Client: The target is a HIRAN domain-containing protein from Sphingomonas: MGCNDFSLPAVGEVYDNEDGTSRQDELRLLVPGDVLALVREPDNPHDRMAVAIFTARGVRVGYLRRDRAVWVGSKIDRGYPINVIVERVKGAHLQGAKLGLVMRVNMDGEEPELDEQPVRRAAA

The starting binder is a nanobody: QVQLQESGGGLVQAGDSLRLSCAASGRTSRIKAMGWFRQAPGKEREFVAASSRRTYYADSVKGRFTISRNNAKNTVYLQMNSLKPEDTAVYYCVALYVEYLDDLGYNASGFYWGQGTQVTVSS

Predicted starting complex, target first:
């Protein structure tokens, strides 16, 4: 059932990680359906409410926008069974464009479903 | 908590094969991916392979290493063929874990790491 799924865009995809790994290079390797994890970073020196997005390769590719991070972080802290996959990589069809990440999220323990013809769904 | 136990490391000669195993125990229902990193002396840890909905490999090991998973045993394997001296490293099992309530010591990257197993490939 995908009716409780929703889409979330990432922010910060254009910056490199502190260890020198490239978020942009990692995004080039992602395909729809790839698993993602949302990880709180309470020790983040710029934002203690930060929620980072990691790939199965262990590379941070971005963050949730601040308003979403507070809400989602609360769900994470309360043990909600959150499942996240890549919905799409924005800009992948354009040479030289900076890439963006859109995630598909379920917070009810179900696996998120991808739509080929998106139907408007409630945003969370 | 999740605990990871690696096995299968050792000393081999170039061209040989080894198979690493990593068994996960504890709260394993929240593991989304399992895989392997390695760290050679004086170098940073590097990604080797991961298994989730699909498998992922570093370019340096593609075609030589194969990751597989037994979900019933919560175990991931790394079959390493055609080993080279440059494959010498400590190999770490890693689990990508969904972080949740009460701050149970989940690390900041969302990963649990094993203790590591040494692989040494002599020429």
């Amino acid at each position: 059932m995908g009716c409780n799924d929703f889409s979330l865009p990432a922010v910060g995809e254009v910056y490199d990680n502190e260890d020198g790994t490239s978020r942009q290079d990692e995004l080039r390797l992602l395909v729809p359906g790839d698993v993602l994890a949302l990880v709180r970073e309470p020790d983040n020196p710029h934002d203690r409410m930060a929620v980072a997005i990691f790939t199965a390769r262990g590379v941070r590719v971005g963050y949730l926008r601040r308003d979403r991070a507070v809400w989602v972080g609360s769900k994470i802290d309360r043990g909600y069974p959150i499942n996240v996959i890549v919905e799409r990589v924005k800009g992948a069809h354009l040479q030289g464009a900076k890439l963006g990440l859109v995630m598909r999220v379920n917070m009810d323990g179900e696996e998120p479903e991808l739509d080929e013809q998106p139907v408007r769904r409630a945003a969370a | 908590q999740v605990q990871l136990q690696e096995s299968g490391g050792g000393l081999v000669q170039a061209g040989d094969s080894l198979r690493l195993s990593c068994a996960a125990s504890g709260r394993t229902s929240r593991i989304k991916a399992m895989g392997w990193f390695r760290q050679a002396p004086g170098k940073e840890r590097e990604f080797v392979a991961a298994s989730s909905r699909r498998t992922y490999y570093a370019d340096s090991v593609k075609g030589r290493f194969t990751i597989s998973r037994n979900n019933a045993k919560n175990t991931v394997y790394l079959q390493m063929n055609s080993l080279k001296p440059e494959d010498t490293a400590v190999y770490y099992c890693v689990a990508l874990y969904v972080e949740y309530l009460d701050d149970l010591g989940y690390n900041a990257s969302g990963f649990y790491w094993g203790q590591g197993t040494q692989v040494t490939v002599s020429s």

Where does it sit?

Consultant: On a patch of target strands and loops, including V31 to A37 and F54 to G58, beside the helical I76 and D77. The nanobody reaches it with all three CDRs and framework residue F47. Numbering runs sequentially along each chain, with no antibody scheme. Every structure and binding outcome here is computed rather than measured.

Client: Claim: the Y97G+N107V variant is a better predicted binder than the starting design. Agree or disagree?

Consultant: Agree, and it becomes the incumbent. Neither CDR3 position holds a steady contact beforehand. G97 still has none, but V107 now rests against target I76, while binder Y100 leaves target G79. The new hydrophobic contact may help, though the two mutations cannot be credited separately.

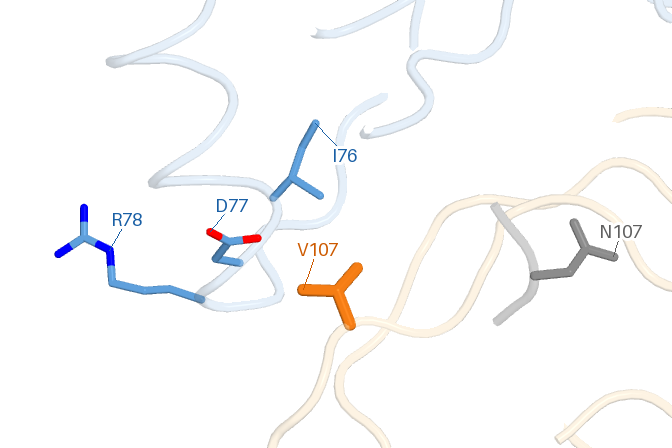
N107V near target I76, D77 and R78, with the old side chain gray, the new one orange and target residues blue. Throughout, dashed lines are the polar contacts of just the one model drawn; the text follows the consensus of the predictions, so the two can differ.

Client: Say we engineer G105R into the incumbent. Predicted gain, loss, or no real change?

Consultant: A large loss. G105 in CDR3 only grazes target D77, and with arginine there is no reliable pose. A salt bridge might seem available, but perhaps the loop needs glycine's flexibility. The contacts do not settle it.

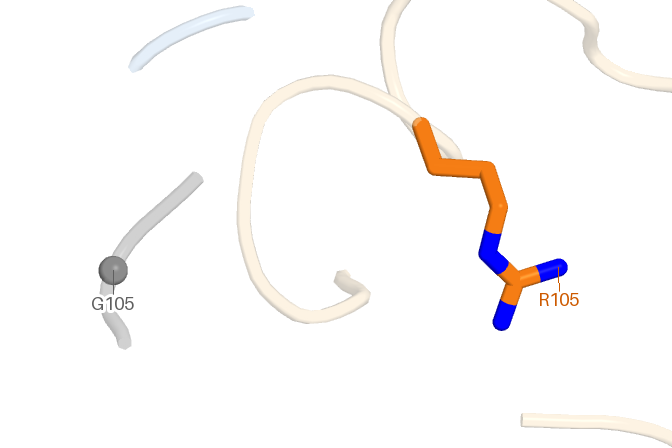
G105R laid onto the earlier pose, with no target residue close enough to draw.

Client: Is A50Y+R54W modelled to bind more tightly than the incumbent?

Consultant: No, far less tightly. In CDR2, A50 brushes target A56, while R54 hydrogen bonds to the target's L29 backbone, lies against V31 and forms a salt bridge with D34, despite the like charge of nearby R57. The variant finds no convincing placement. Crowding at 50 or the lost charge at 54 could be responsible.

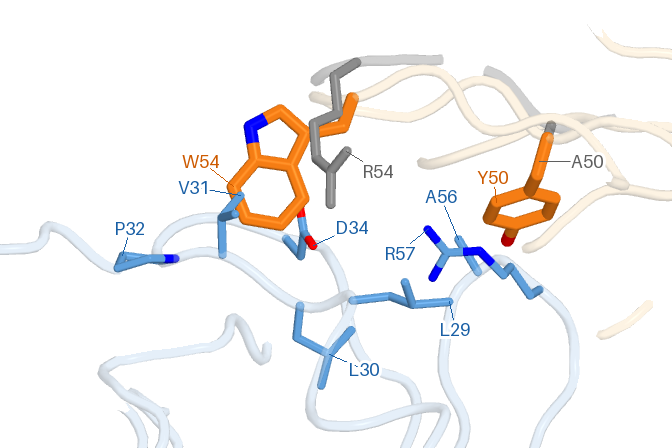
A50Y+R54W laid onto the earlier pose, near target L29, V31, D34 and A56.

Client: Is V107E expected to increase affinity?

Consultant: No, a decrease is expected. Valine's contact with target I76 gives way to a glutamate close to target D77, and binder R54 loses touch with target V31. Repulsion between the two acids is a likely cause.

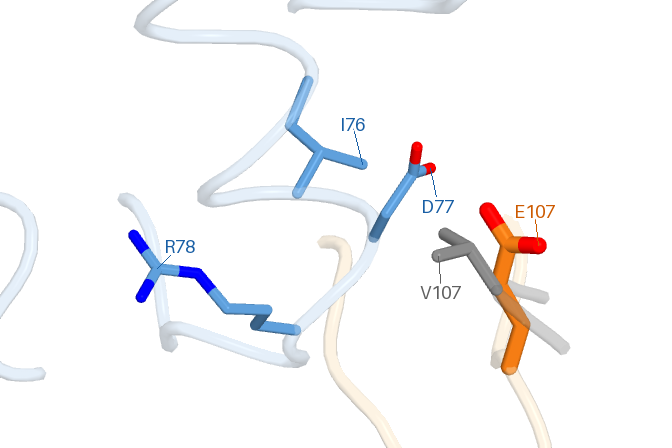
V107E beside target I76, D77 and R78.

Client: Claim: R54Y alone improves predicted binding. Agree or disagree?

Consultant: Disagree; it is far worse, with no dependable pose. Tyrosine can donate a hydrogen bond but cannot replace arginine's salt bridge to target D34. An aromatic ring at 54 is thus enough to hurt the prediction without any change at 50.

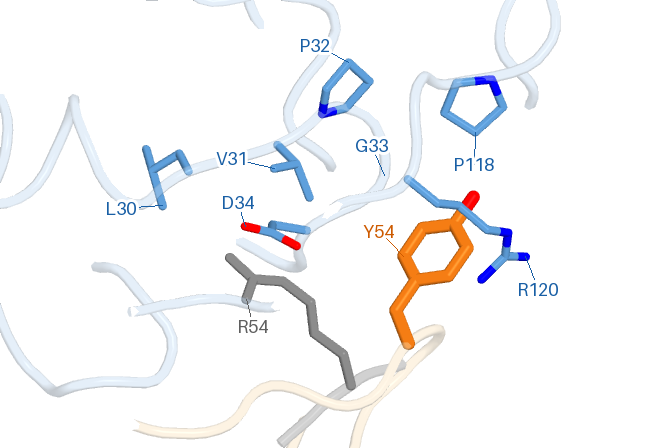
R54Y near target V31, G33 and D34.

Client: Say we introduce L96Y+F111L. What is the forecast?

Consultant: A large loss. In the incumbent's CDR3, L96 nestles against target A37 and A56, and F111 covers target F54 and G58. The variant has no trustworthy pose. Tyrosine may be too big for one spot or leucine too small for the other, but the pair does not say which.

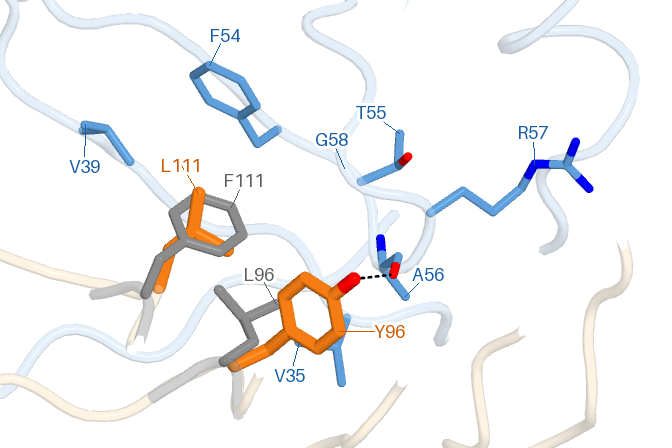
L96Y+F111L with target V35, V39 and F54 through G58.

Client: Does K32F bind more tightly in the predictions?

Consultant: No, much less tightly. K32 in CDR1 leans on target V35 and hydrogen bonds to the target's I82 backbone. Phenylalanine's ring cannot donate that bond, and no clear binding position emerges. The spot may call for a flexible side chain with a polar tip.

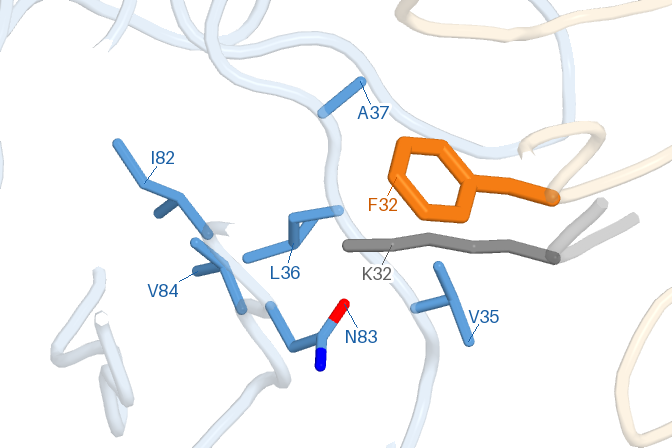
K32F near target V35, A37, I82 and N83.

Client: Is Y56N expected to raise affinity?

Consultant: No, it is expected to fall. Y56 in CDR2 hydrogen bonds to target D34 and spreads its ring over D34, A56 and R57. With asparagine the pose is uncertain. It can still form hydrogen bonds, but probably lacks the reach and surface.

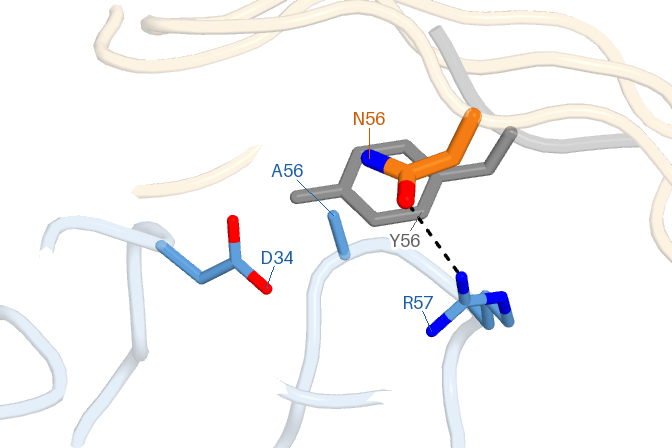
Y56N beside target D34, A56 and R57.

Client: Claim: Y56K is a better modelled binder than the incumbent. Agree or disagree?

Consultant: Disagree; it is far worse, again without a settled pose. Lysine could in principle pair with target D34, but it would also bring positive charge toward target R57. Both replacements suggest that tyrosine's broad ring and hydroxyl suit this surface.

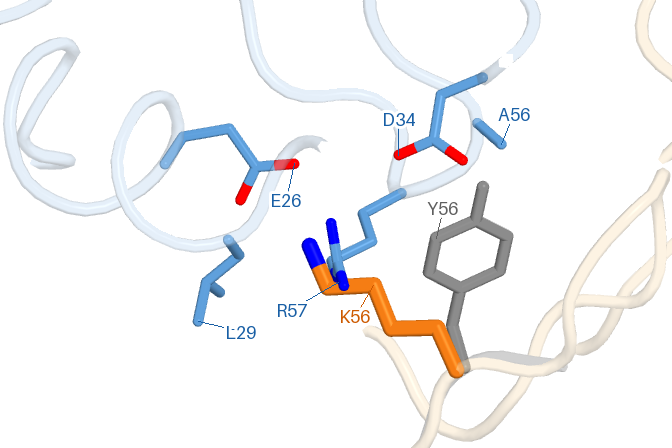
Y56K laid onto the earlier pose, near target D34, A56 and R57.

Client: Say we combine R54K+G105R. Gain, loss, or no real change in predicted binding?

Consultant: No real change, so the incumbent stays. The pose is different, however, and neither K54 nor R105 touches the target steadily. R54's bonds to target L29 and D34 are gone, so this does not show that lysine does arginine's job. The contacts leave unexplained why the pair fares better than G105R alone.

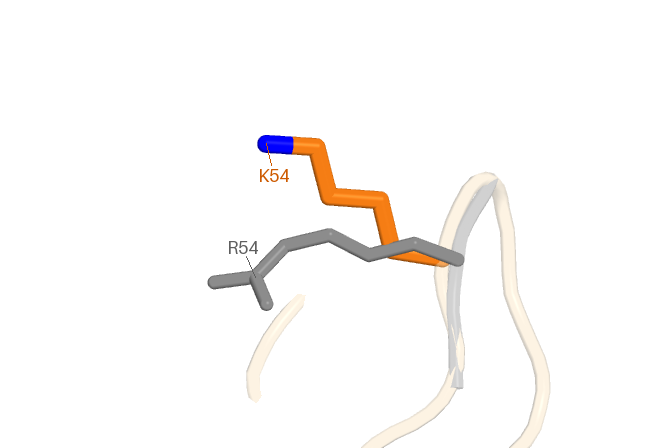
R54K with the old binder laid onto the new pose, and no target residue close enough to draw.

Client: Is S109T predicted to bind more tightly?

Consultant: Yes, and it is the new incumbent. S109 in CDR3 has no lasting contact, whereas T109 hydrogen bonds to the backbone of target L38. Threonine's extra methyl may hold the residue in a suitable orientation. Binder V107 comes off target I76, so that contact appears dispensable.

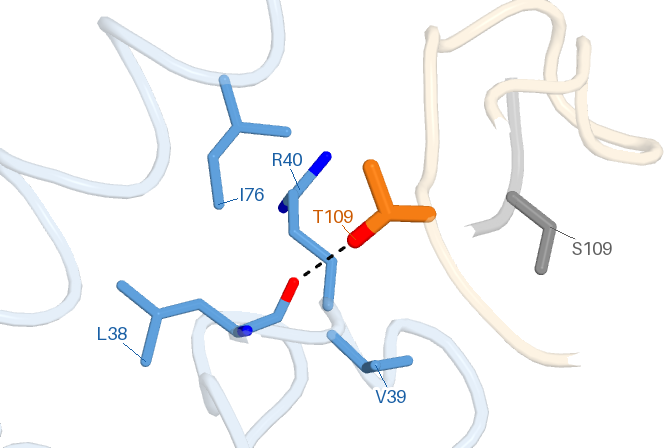
S109T near target L38, V39, R40 and I76.

Client: Is K32Y expected to increase affinity?

Consultant: No, a large decrease is expected. In this incumbent, K32 touches target V35 and hydrogen bonds to both the I82 backbone and N83. Tyrosine yields no credible pose. Adding a hydroxyl to the ring is not enough, so lysine's shape or charge probably matters.

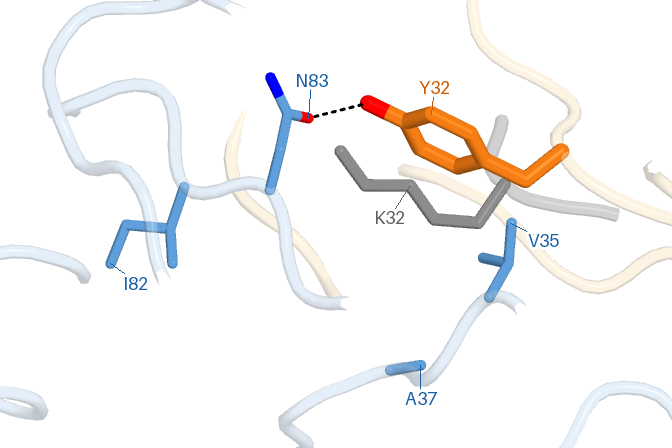
K32Y near target V35, A37, I82 and N83.

Client: Claim: R54M is the better predicted binder. Agree or disagree?

Consultant: Disagree; it is far worse and cannot be placed with confidence. Methionine is long and flexible and might still cover target V31, but it offers neither the donor for the L29 backbone nor the charge for D34. That points to arginine's polar head as important in this pose.

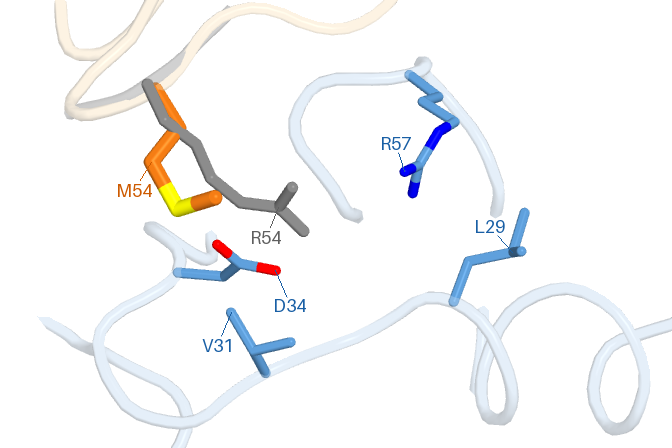
R54M laid onto the earlier pose, near target L29, V31, D34 and R57.

Client: Say we engineer in L96I. What do the predictions give?

Consultant: A large gain, making it the incumbent. The residue's contact moves from target A37 to A56. Elsewhere, binder R30 gains hydrogen bonds to the target's I82 backbone and N83, binder E99 also bonds to that backbone, and K32 eases off target V35. Isoleucine is the same size as leucine but branches nearer the main chain, which may reseat the loops and allow these bonds.

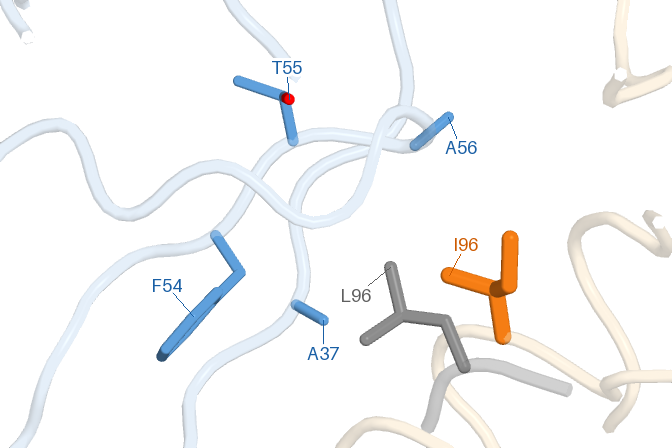
L96I among target A37, F54, T55 and A56.

Client: Does K32I bind more tightly than this incumbent in the models?

Consultant: No, far less tightly. K32 now only skims target V35, N83 and E111, and isoleucine does settle against V35 and A37. But the pose shifts. Although binder V107 regains target I76, framework F37 loses target G58, R53 loses target G33, and R54 loses its bond to the target's L29 backbone. Local packing seems to come at the expense of the wider fit.

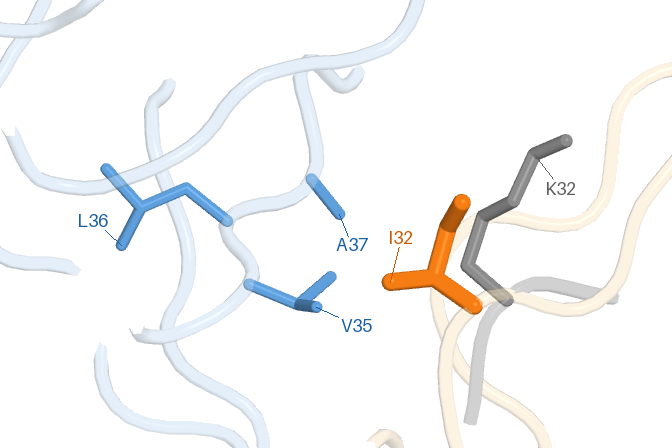
K32I near target V35, L36 and A37, with the old binder laid onto the new pose.

Client: Is R30Y expected to improve affinity?

Consultant: No, a steep drop is expected. R30 in CDR1 lies along target P81 and bonds to the I82 backbone and N83, while tyrosine keeps no stable contact. Binder E99's bond to I82 and binder F37's contact with target G58 also vanish. Arginine's reach and multiple donors probably anchor this edge.

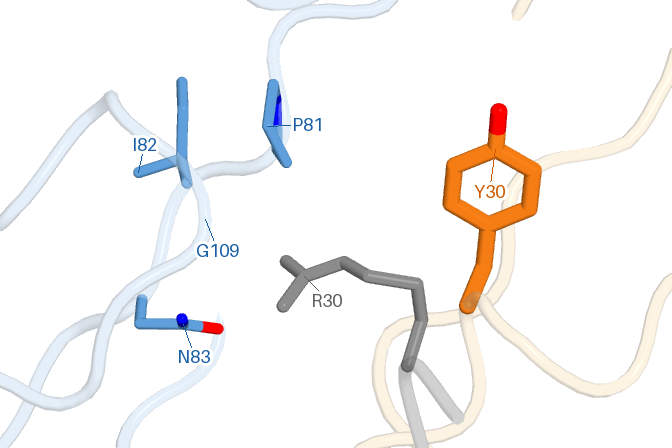
R30Y near target P81, I82, N83 and G109.

Client: Claim: T109V+G110R beats the incumbent in predicted binding. Agree or disagree?

Consultant: Disagree; it is far worse, with no reliable pose. T109 bonds to the target's L38 backbone and touches I76, while G110 sits lightly against target A37, L38 and V39. Valine removes the hydroxyl and arginine adds bulk where there may be little room. Either could account for it.

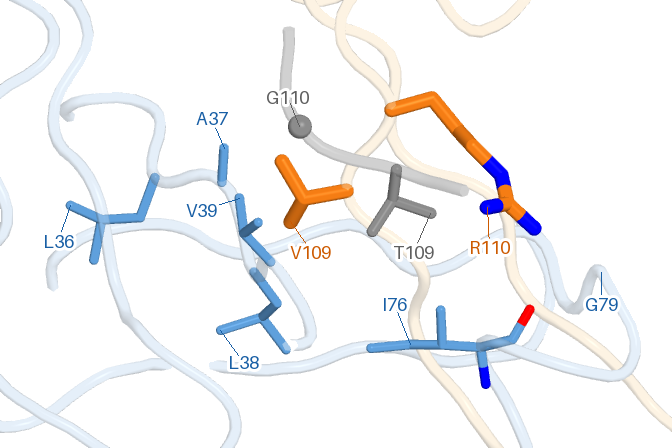
T109V+G110R laid onto the earlier pose, near target A37, L38, V39 and I76.

Client: Which design comes out best overall?

Consultant: The one carrying L96I+Y97G+N107V+S109T. Its interface is modelled with confidence, and it is predicted to bind far better than the start. Its sequence is: QVQLQESGGGLVQAGDSLRLSCAASGRTSRIKAMGWFRQAPGKEREFVAASSRRTYYADSVKGRFTISRNNAKNTVYLQMNSLKPEDTAVYYCVAIGVEYLDDLGYVATGFYWGQGTQVTVSS

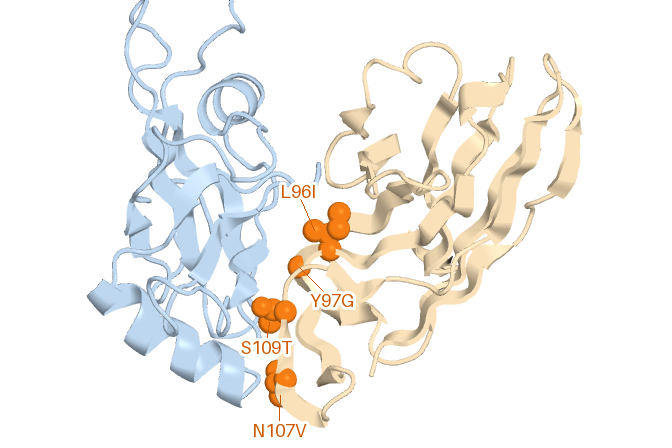
The final complex, with the target pale blue, the binder pale orange and the side chains that differ from the start as orange spheres.

Client: So what does this target want from a binder?

Consultant: The predictions favor hydrogen bonds to its exposed backbone around a closely fitted nonpolar patch. Binder R54 serves target L29 and D34, R30 and E99 serve target I82, and T109 serves target L38. That suggests arginines at 30 and 54, and threonine over serine at 109.

For packing, they favor tyrosine at 56 across target D34, A56 and R57, and isoleucine over leucine at 96 against target A56. Binder F111 covers target F54 and G58, and framework F37 and F47 meet target R57, though none of those three is changed on its own. Lysine remains preferred at 32, even when its contacts are light.

They disfavor aromatics at binder positions 30, 32 and 54, isoleucine at 32, methionine at 54, asparagine or lysine at 56, and an acid at 107 beside target D77. Glycine is the safer choice at 105 and, on weaker evidence, at 110.